Client: The target is an AbiV family abortive infection protein from Vibrio.

Target sequence: MQQTKIATSHFDMLFDGAIKCMKNAQELCDEAELLHQHGKFARAFALSHFAHEEFANSVLLFRALLDVSTQKKVNWKKLKRHTLSPKQKCATKVAITKALLVDLHLDADAATKQLILEIELKKIRQNHALYTQCINTEFVLPSERISETQSEKYMNLAIYRIAKLGPALVELRNLQGMTKQEVKLRFSKKALKNMQVFLAVVLESNG

Starting minibinder: HNEEEAFDLWNDFLYDVEDAVAEIIEKYEKLGDSEENEEKEETEIEKIIKKISLEYALKMKKLLES

Folding the sequences together gives this model.
Amino acid sequence: MQQTKIATSHFDMLFDGAIKCMKNAQELCDEAELLHQHGKFARAFALSHFAHEEFANSVLLFRALLDVSTQKKVNWKKLKRHTLSPKQKCATKVAITKALLVDLHLDADAATKQLILEIELKKIRQNHALYTQCINTEFVLPSERISETQSEKYMNLAIYRIAKLGPALVELRNLQGMTKQEVKLRFSKKALKNMQVFLAVVLESNG
Amino acid sequence: HNEEEAFDLWNDFLYDVEDAVAEIIEKYEKLGDSEENEEKEETEIEKIIKKISLEYALKMKKLLES
């Protein structure tokens, strides 16, 4: 009885967290679009980055939800550290890693798009979109560093990710009340598909 | 294909990648900010993801072939 009550309480908390992180990611994308339409490309890039971070947090909470739903132990200290860290520098790097892991979950086309965009955007940090920098003895505005094209690509990637995953997260409420085996069976076909896509990517990279 | 085994293996892979990357991030948090350290951190992250990916690719290939 207590184990069942604990799992139910954690399910509600994790589901609420995942939905709120996704909702905030959508709000950040909406604000980034507004800024982009008004030519504020560096600011749109910065908000898009925060949207990617919130999207990644939603995915990590989703994985924890699946652990609870399959009666696996959740490492709550690790989860909090990785999803809700107050350190901006750490959160930025964790968000980039989480975005990469999310793309491996989506499909091969999404994973390829993410990898290409990360390579193109690797030189740009979120603080470059917010603060004047000194580069090679020259002070550079964020607007001089971040192009319209870079901003549009990063923003559109966040919009794409949210559109692909958001509806699926809402449906996770239906996991409540399922048995461990029902949940595992529901997601096992996705896991098999992800493995096939992953192997194709890994073999391509090494071949 | 064992469906339960596929679910577990995929999630084990994702958690192992997350844990290994987090350790590298925490290591470099202690070293302070510099472009040199940021480049080293990114290189270490890339290397560990590739290593874990190859290790799990062998397990996944075996599972998919059975």

Consultant: All structures and binding outcomes here are computed predictions, not measurements.

Client: The first step is F13I+L14Y+E29L. Binder Phe13 rests against target Phe198, Leu14 meets target Arg63, and Glu29 grazes target Lys87.

Consultant: The variant is predicted to bind more weakly, so the starting design remains the current lead. No reliable pose emerges. Losing the aromatic pairing with target Phe198 may matter, but the edits cannot be separated.

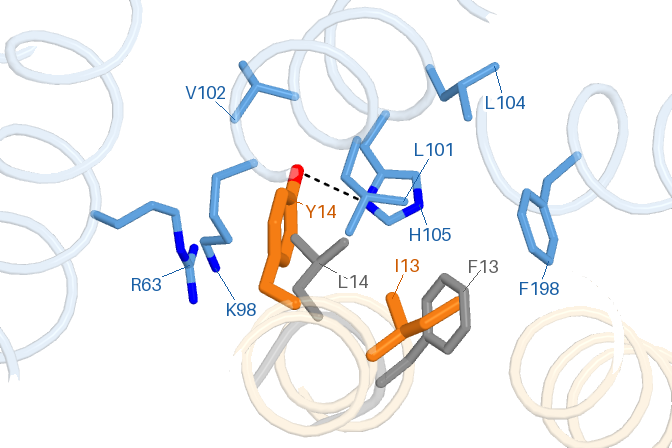
L14Y and F13I near target Arg63 and Phe198, with old side chains gray, new ones orange and target residues blue. These views use one predicted model apiece and draw its polar contacts as dashes; the discussion ignores those that don't recur across predictions.

Client: What about L9A+E29N+K50R? Binder Leu9 touches target Met195, Glu29 brushes target Lys87, and Lys50 has no steady partner.

Consultant: It comes out behind in the prediction and is dropped. Its placement is uncertain, though alanine plausibly covers target Met195 less well than leucine.

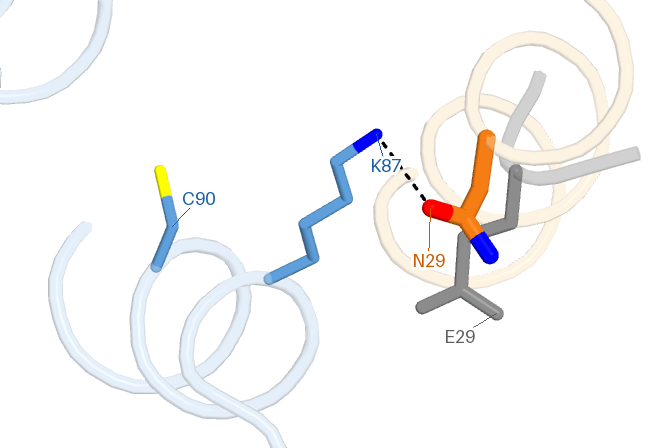
E29N beside target Lys87 and Cys90.

Client: D33K reverses a charge in the binder's loop, where Asp33 makes no lasting target contact.

Consultant: Predicted binding is about the same, and the current lead stays. Binder Lys33 finds no steady partner either, which probably explains the indifference.

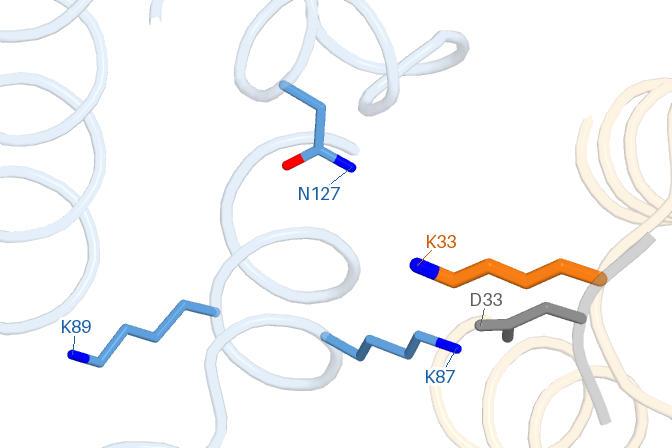
D33K with target Lys87, Lys89 and Asn127.

Client: And D8Q+M60L? On the binder's first helix, Asp8 forms a salt bridge with target Lys184. On its second, Met60 lies against target Met195, Phe198 and Leu199.

Consultant: This pair is expected to reduce affinity sharply and is discarded. With no dependable pose, I cannot say whether the lost charge or leucine's shorter, branched shape is responsible.

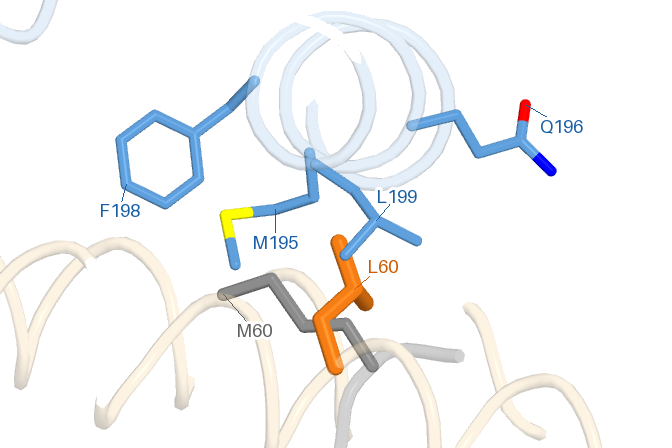
M60L among target Met195, Phe198 and Leu199.

Client: Next is A6K+F7E. Binder Ala6 sits against target Leu192 and Met195, and Phe7 against target Leu66, Thr70, Lys184 and Phe187.

Consultant: That is predicted to be very damaging, so neither edit stays. The binder has no trustworthy placement. Both edits put charges against largely nonpolar surface, where shedding their water is probably costly.

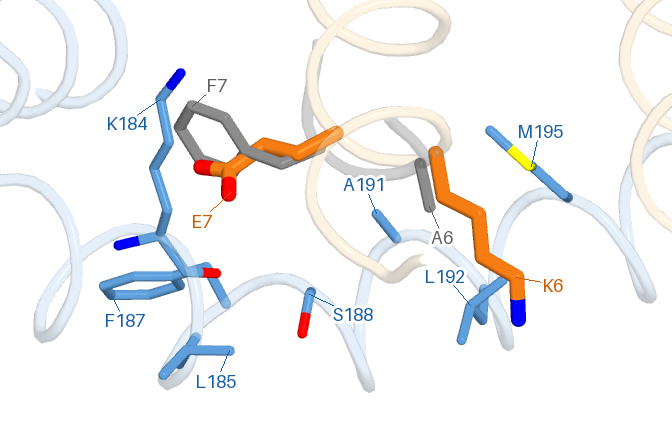
F7E and A6K laid onto the earlier design's pose, near target Phe187, Leu192 and Met195.

Client: How does M60F fare alone? Binder Met60 contacts target Met195, Phe198 and Leu199.

Consultant: It is predicted to bind more tightly and becomes the current lead. Binder Phe60 touches the same residues, so the likely gain is in fit: a broad, rigid ring may cover this hydrophobic patch better than flexible methionine.

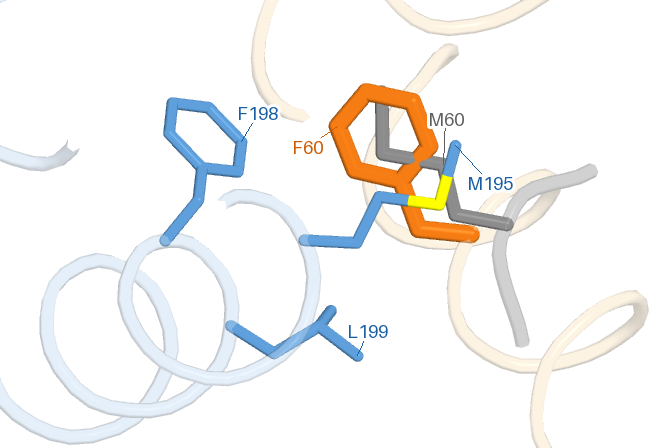
M60F against target Met195, Phe198 and Leu199.

Client: Then E18D+E46Y+L64F. Binder Glu18 pairs with target Arg63 and hydrogen-bonds to target His82. Binder Glu46 bridges to target Lys122, and Leu64 touches target Met195 and Gln196.

Consultant: This step falls behind in the prediction and is set aside. Binder Asp18 keeps its salt bridge and hydrogen-bonds to target Gln88 and Thr92, while binder Phe64 adds target Leu192 and Leu199. Contacts also appear elsewhere, but binder Tyr46 has no stable partner. The lost salt bridge may outweigh the gains, though the contacts do not settle it.

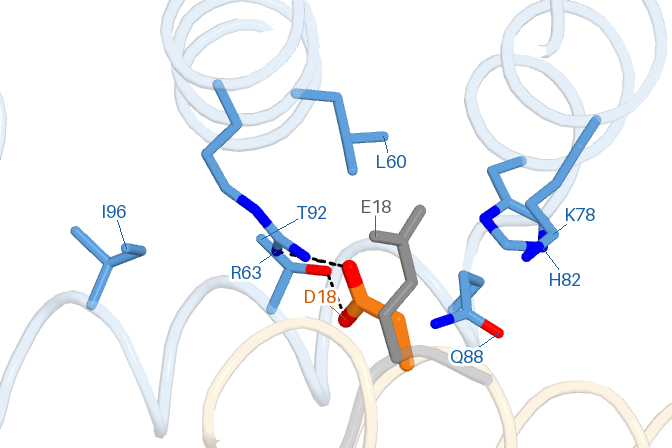
E18D near target Arg63, His82, Gln88 and Thr92.

Client: What of F13V+E42D+L64A? Binder Phe13 meets target Phe198, Glu42 pairs with target Arg125, and Leu64 lies on target Met195 and Gln196.

Consultant: Much weaker binding is predicted, and the current lead stands. No pose is convincing. All three side chains shrink, so lost packing and reach are plausible causes.

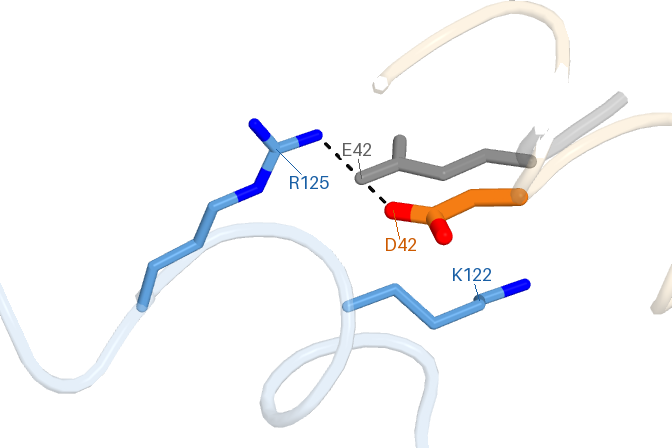
E42D near target Lys122 and Arg125.

Client: Now E39Q+E46D+L64R. Binder Glu39 skims target Arg125, Glu46 pairs with target Lys122, and Leu64 contacts target Met195 and Gln196.

Consultant: These edits are expected to reduce affinity and are not kept. Binder Gln39 and Asp46 lack steady contacts, and Arg64 only grazes target Gln196 and Leu199. As with E46Y, the salt bridge disappears, but thinner packing at binder position 64 could matter too.

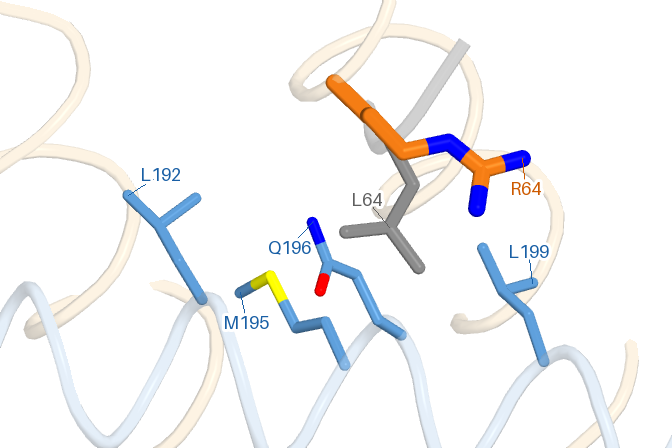
L64R beside target Met195, Gln196 and Leu199.

Client: How about E3M+F7Y+A22L? In the current lead, Glu3 touches target Ser188, Phe7 meets target Thr70, Lys184, Phe187 and Ser188, and Ala22 just reaches target His82.

Consultant: The combination comes out ahead in the prediction and is carried forward. Binder Met3 spans target Ser188, Lys189 and Leu192, Tyr7 retains most of the old ring's partners, and Leu22 settles against target His82. Added nonpolar contact may explain the gain, despite binder Glu42 losing its bridge to target Arg125.

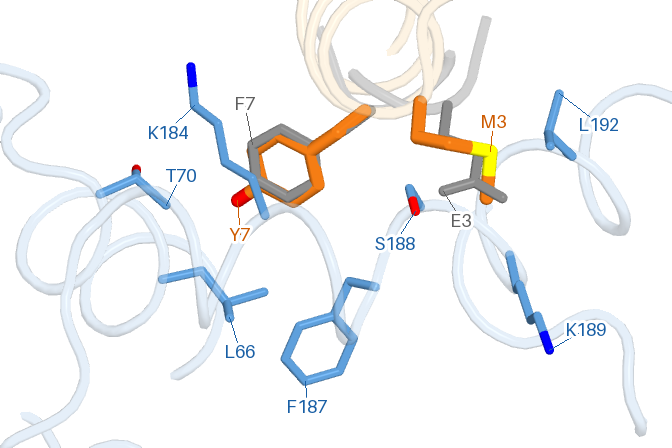
F7Y and E3M near target Lys184, Phe187, Ser188 and Leu192.

Client: Next, M3I+E38F+L63F. Binder Met3 has those contacts, Glu38 pairs with target Arg125, and Leu63 lightly brushes target Leu192 and Met195.

Consultant: Together they are predicted to be advantageous and join the current lead. Binder Ile3 contacts target Leu185, Lys189 and Leu192, with a backbone hydrogen bond to target Ser188. Binder Phe38 lies against target Lys123, and Phe63 against target Leu192 and Met195. Fuller hydrophobic coverage may help, but the pose also shifts, so no single edit earns the credit.

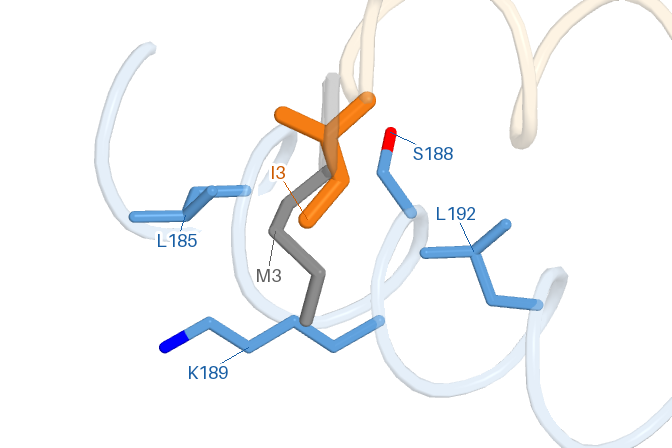
M3I with target Leu185, Ser188, Lys189 and Leu192.

Client: And A6V+F38Q+F60W? Binder Ala6 now touches target Ser188 and Leu192, Phe38 meets target Lys123, and Phe60 covers target Met195 and Phe198.

Consultant: A large loss of affinity is expected, so they are dropped. Binder Val6 meets target Ala191, Leu192 and Met195, Trp60 keeps the same partners, and Gln38 makes only glancing contact. Binder Ile3, Tyr7 and Glu42 lose interactions, suggesting that added bulk may disturb how the helices sit.

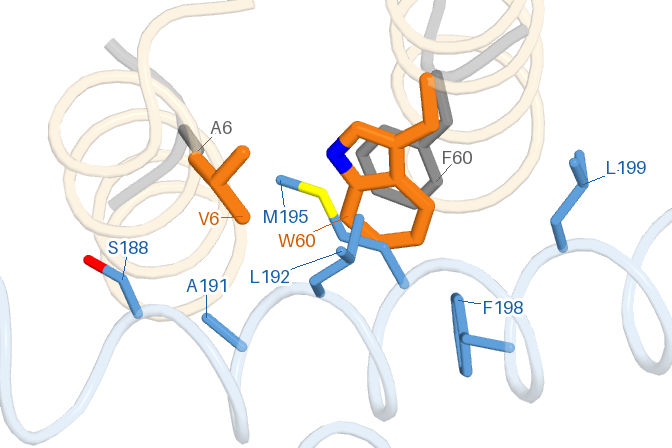
A6V and F60W near target Leu192, Met195 and Phe198.

Client: What does E42Q do? Binder Glu42 rests on target Ile119, close to the like charge of target Glu120.

Consultant: It is predicted to be tolerated, with no clear gain, so glutamate stays. Binder Gln42 only brushes target Glu120. Relief from repulsion may be offset by lost packing.

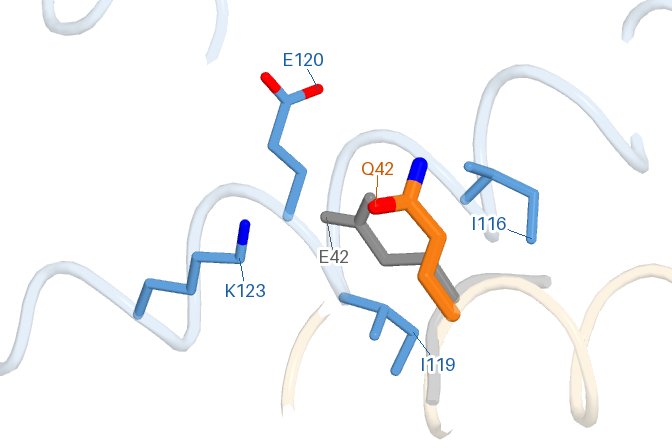
E42Q beside target Ile119 and Glu120.

Client: Then E29D+S53D. Binder Glu29 forms a salt bridge with target Lys87, and Ser53 touches target Phe198.

Consultant: The pair is expected to enhance affinity and enters the current lead. Binder Asp29 keeps its bridge, while Asp53 holds on to target Phe198 and adds a bridge to target Lys98. Binder Trp10 also gains target Val102. The new charge pair is a plausible cause, though neither edit appears alone.

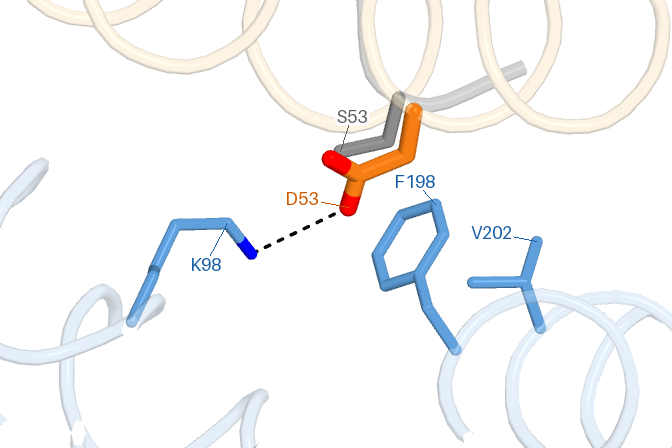
S53D with target Lys98, Phe198 and Val202.

Client: What about A6G+L9V+F60V? Binder Ala6 contacts target Leu192, Leu9 meets target Met195, and Phe60 lies on target Met195 and Phe198.

Consultant: It comes out far behind in the prediction and is not kept. Both valines retain their partners, but binder Gly6 scarcely reaches target Ala191 and Met195. Binder Trp10 loses target Ala99, and binder Lys61 loses target Leu199. Smaller side chains probably leave the patch underfilled, and glycine may loosen the helix.

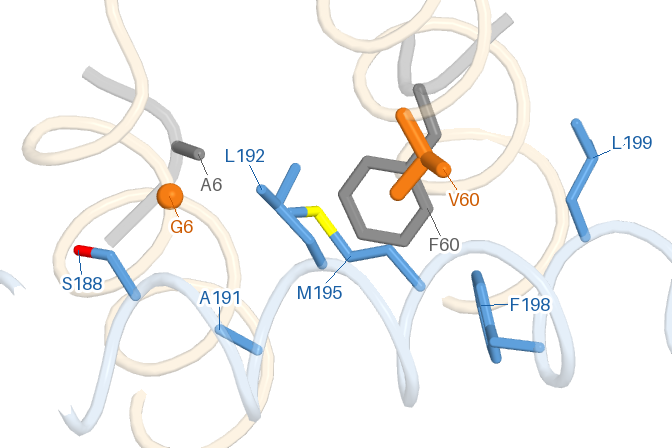
F60V and A6G near target Leu192, Met195 and Phe198.

Client: Which design is best overall?

Consultant: The one carrying E3I+F7Y+A22L+E29D+E38F+S53D+M60F+L63F. It is predicted to bind far more tightly than the start, with a confidently modelled interface.

Final sequence: HNIEEAYDLWNDFLYDVEDAVLEIIEKYDKLGDSEENFEKEETEIEKIIKKIDLEYALKFKKFLES

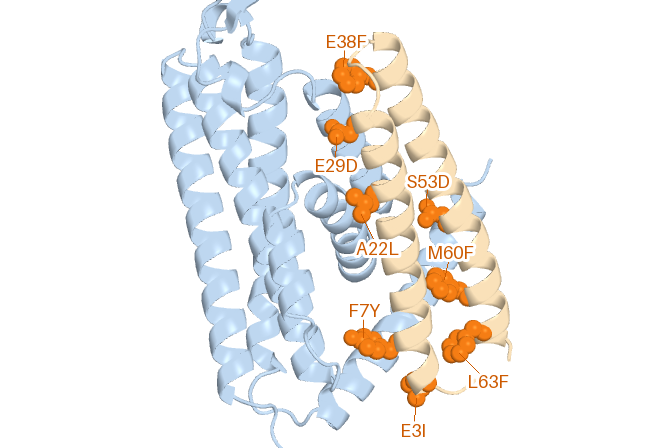
The final complex, with the target pale blue, the binder pale orange and side chains that differ from the start as orange spheres.

Client: So what does this target want from a binder?

Consultant: The predictions favor close hydrophobic coverage of the target's helical surface from Leu185 to Leu199. Binder Ile3, Ala6, Leu9 and Leu64 supply aliphatic contacts, while Tyr7, Trp10, Phe13, Phe60 and Phe63 supply rings. Only the gain from Phe60 is isolated by a single edit. Further along, binder Leu22 and Ile25 lie against target Lys87, and binder Ile45 and Ile49 cover the target helix from Thr112 to Ile119.

They also favor acidic side chains facing the target's positive charges: binder Glu18 with target Arg63, Asp29 with target Lys87, Glu41 with target Lys122, and Asp53 with target Lys98.

The warnings come from combined edits, so they are less certain. On the binder, the predictions favor keeping alanine at position 6 and glutamate at 46, and avoiding charge at 7, smaller side chains at 9 and 13, and replacements for Phe60 or Leu64.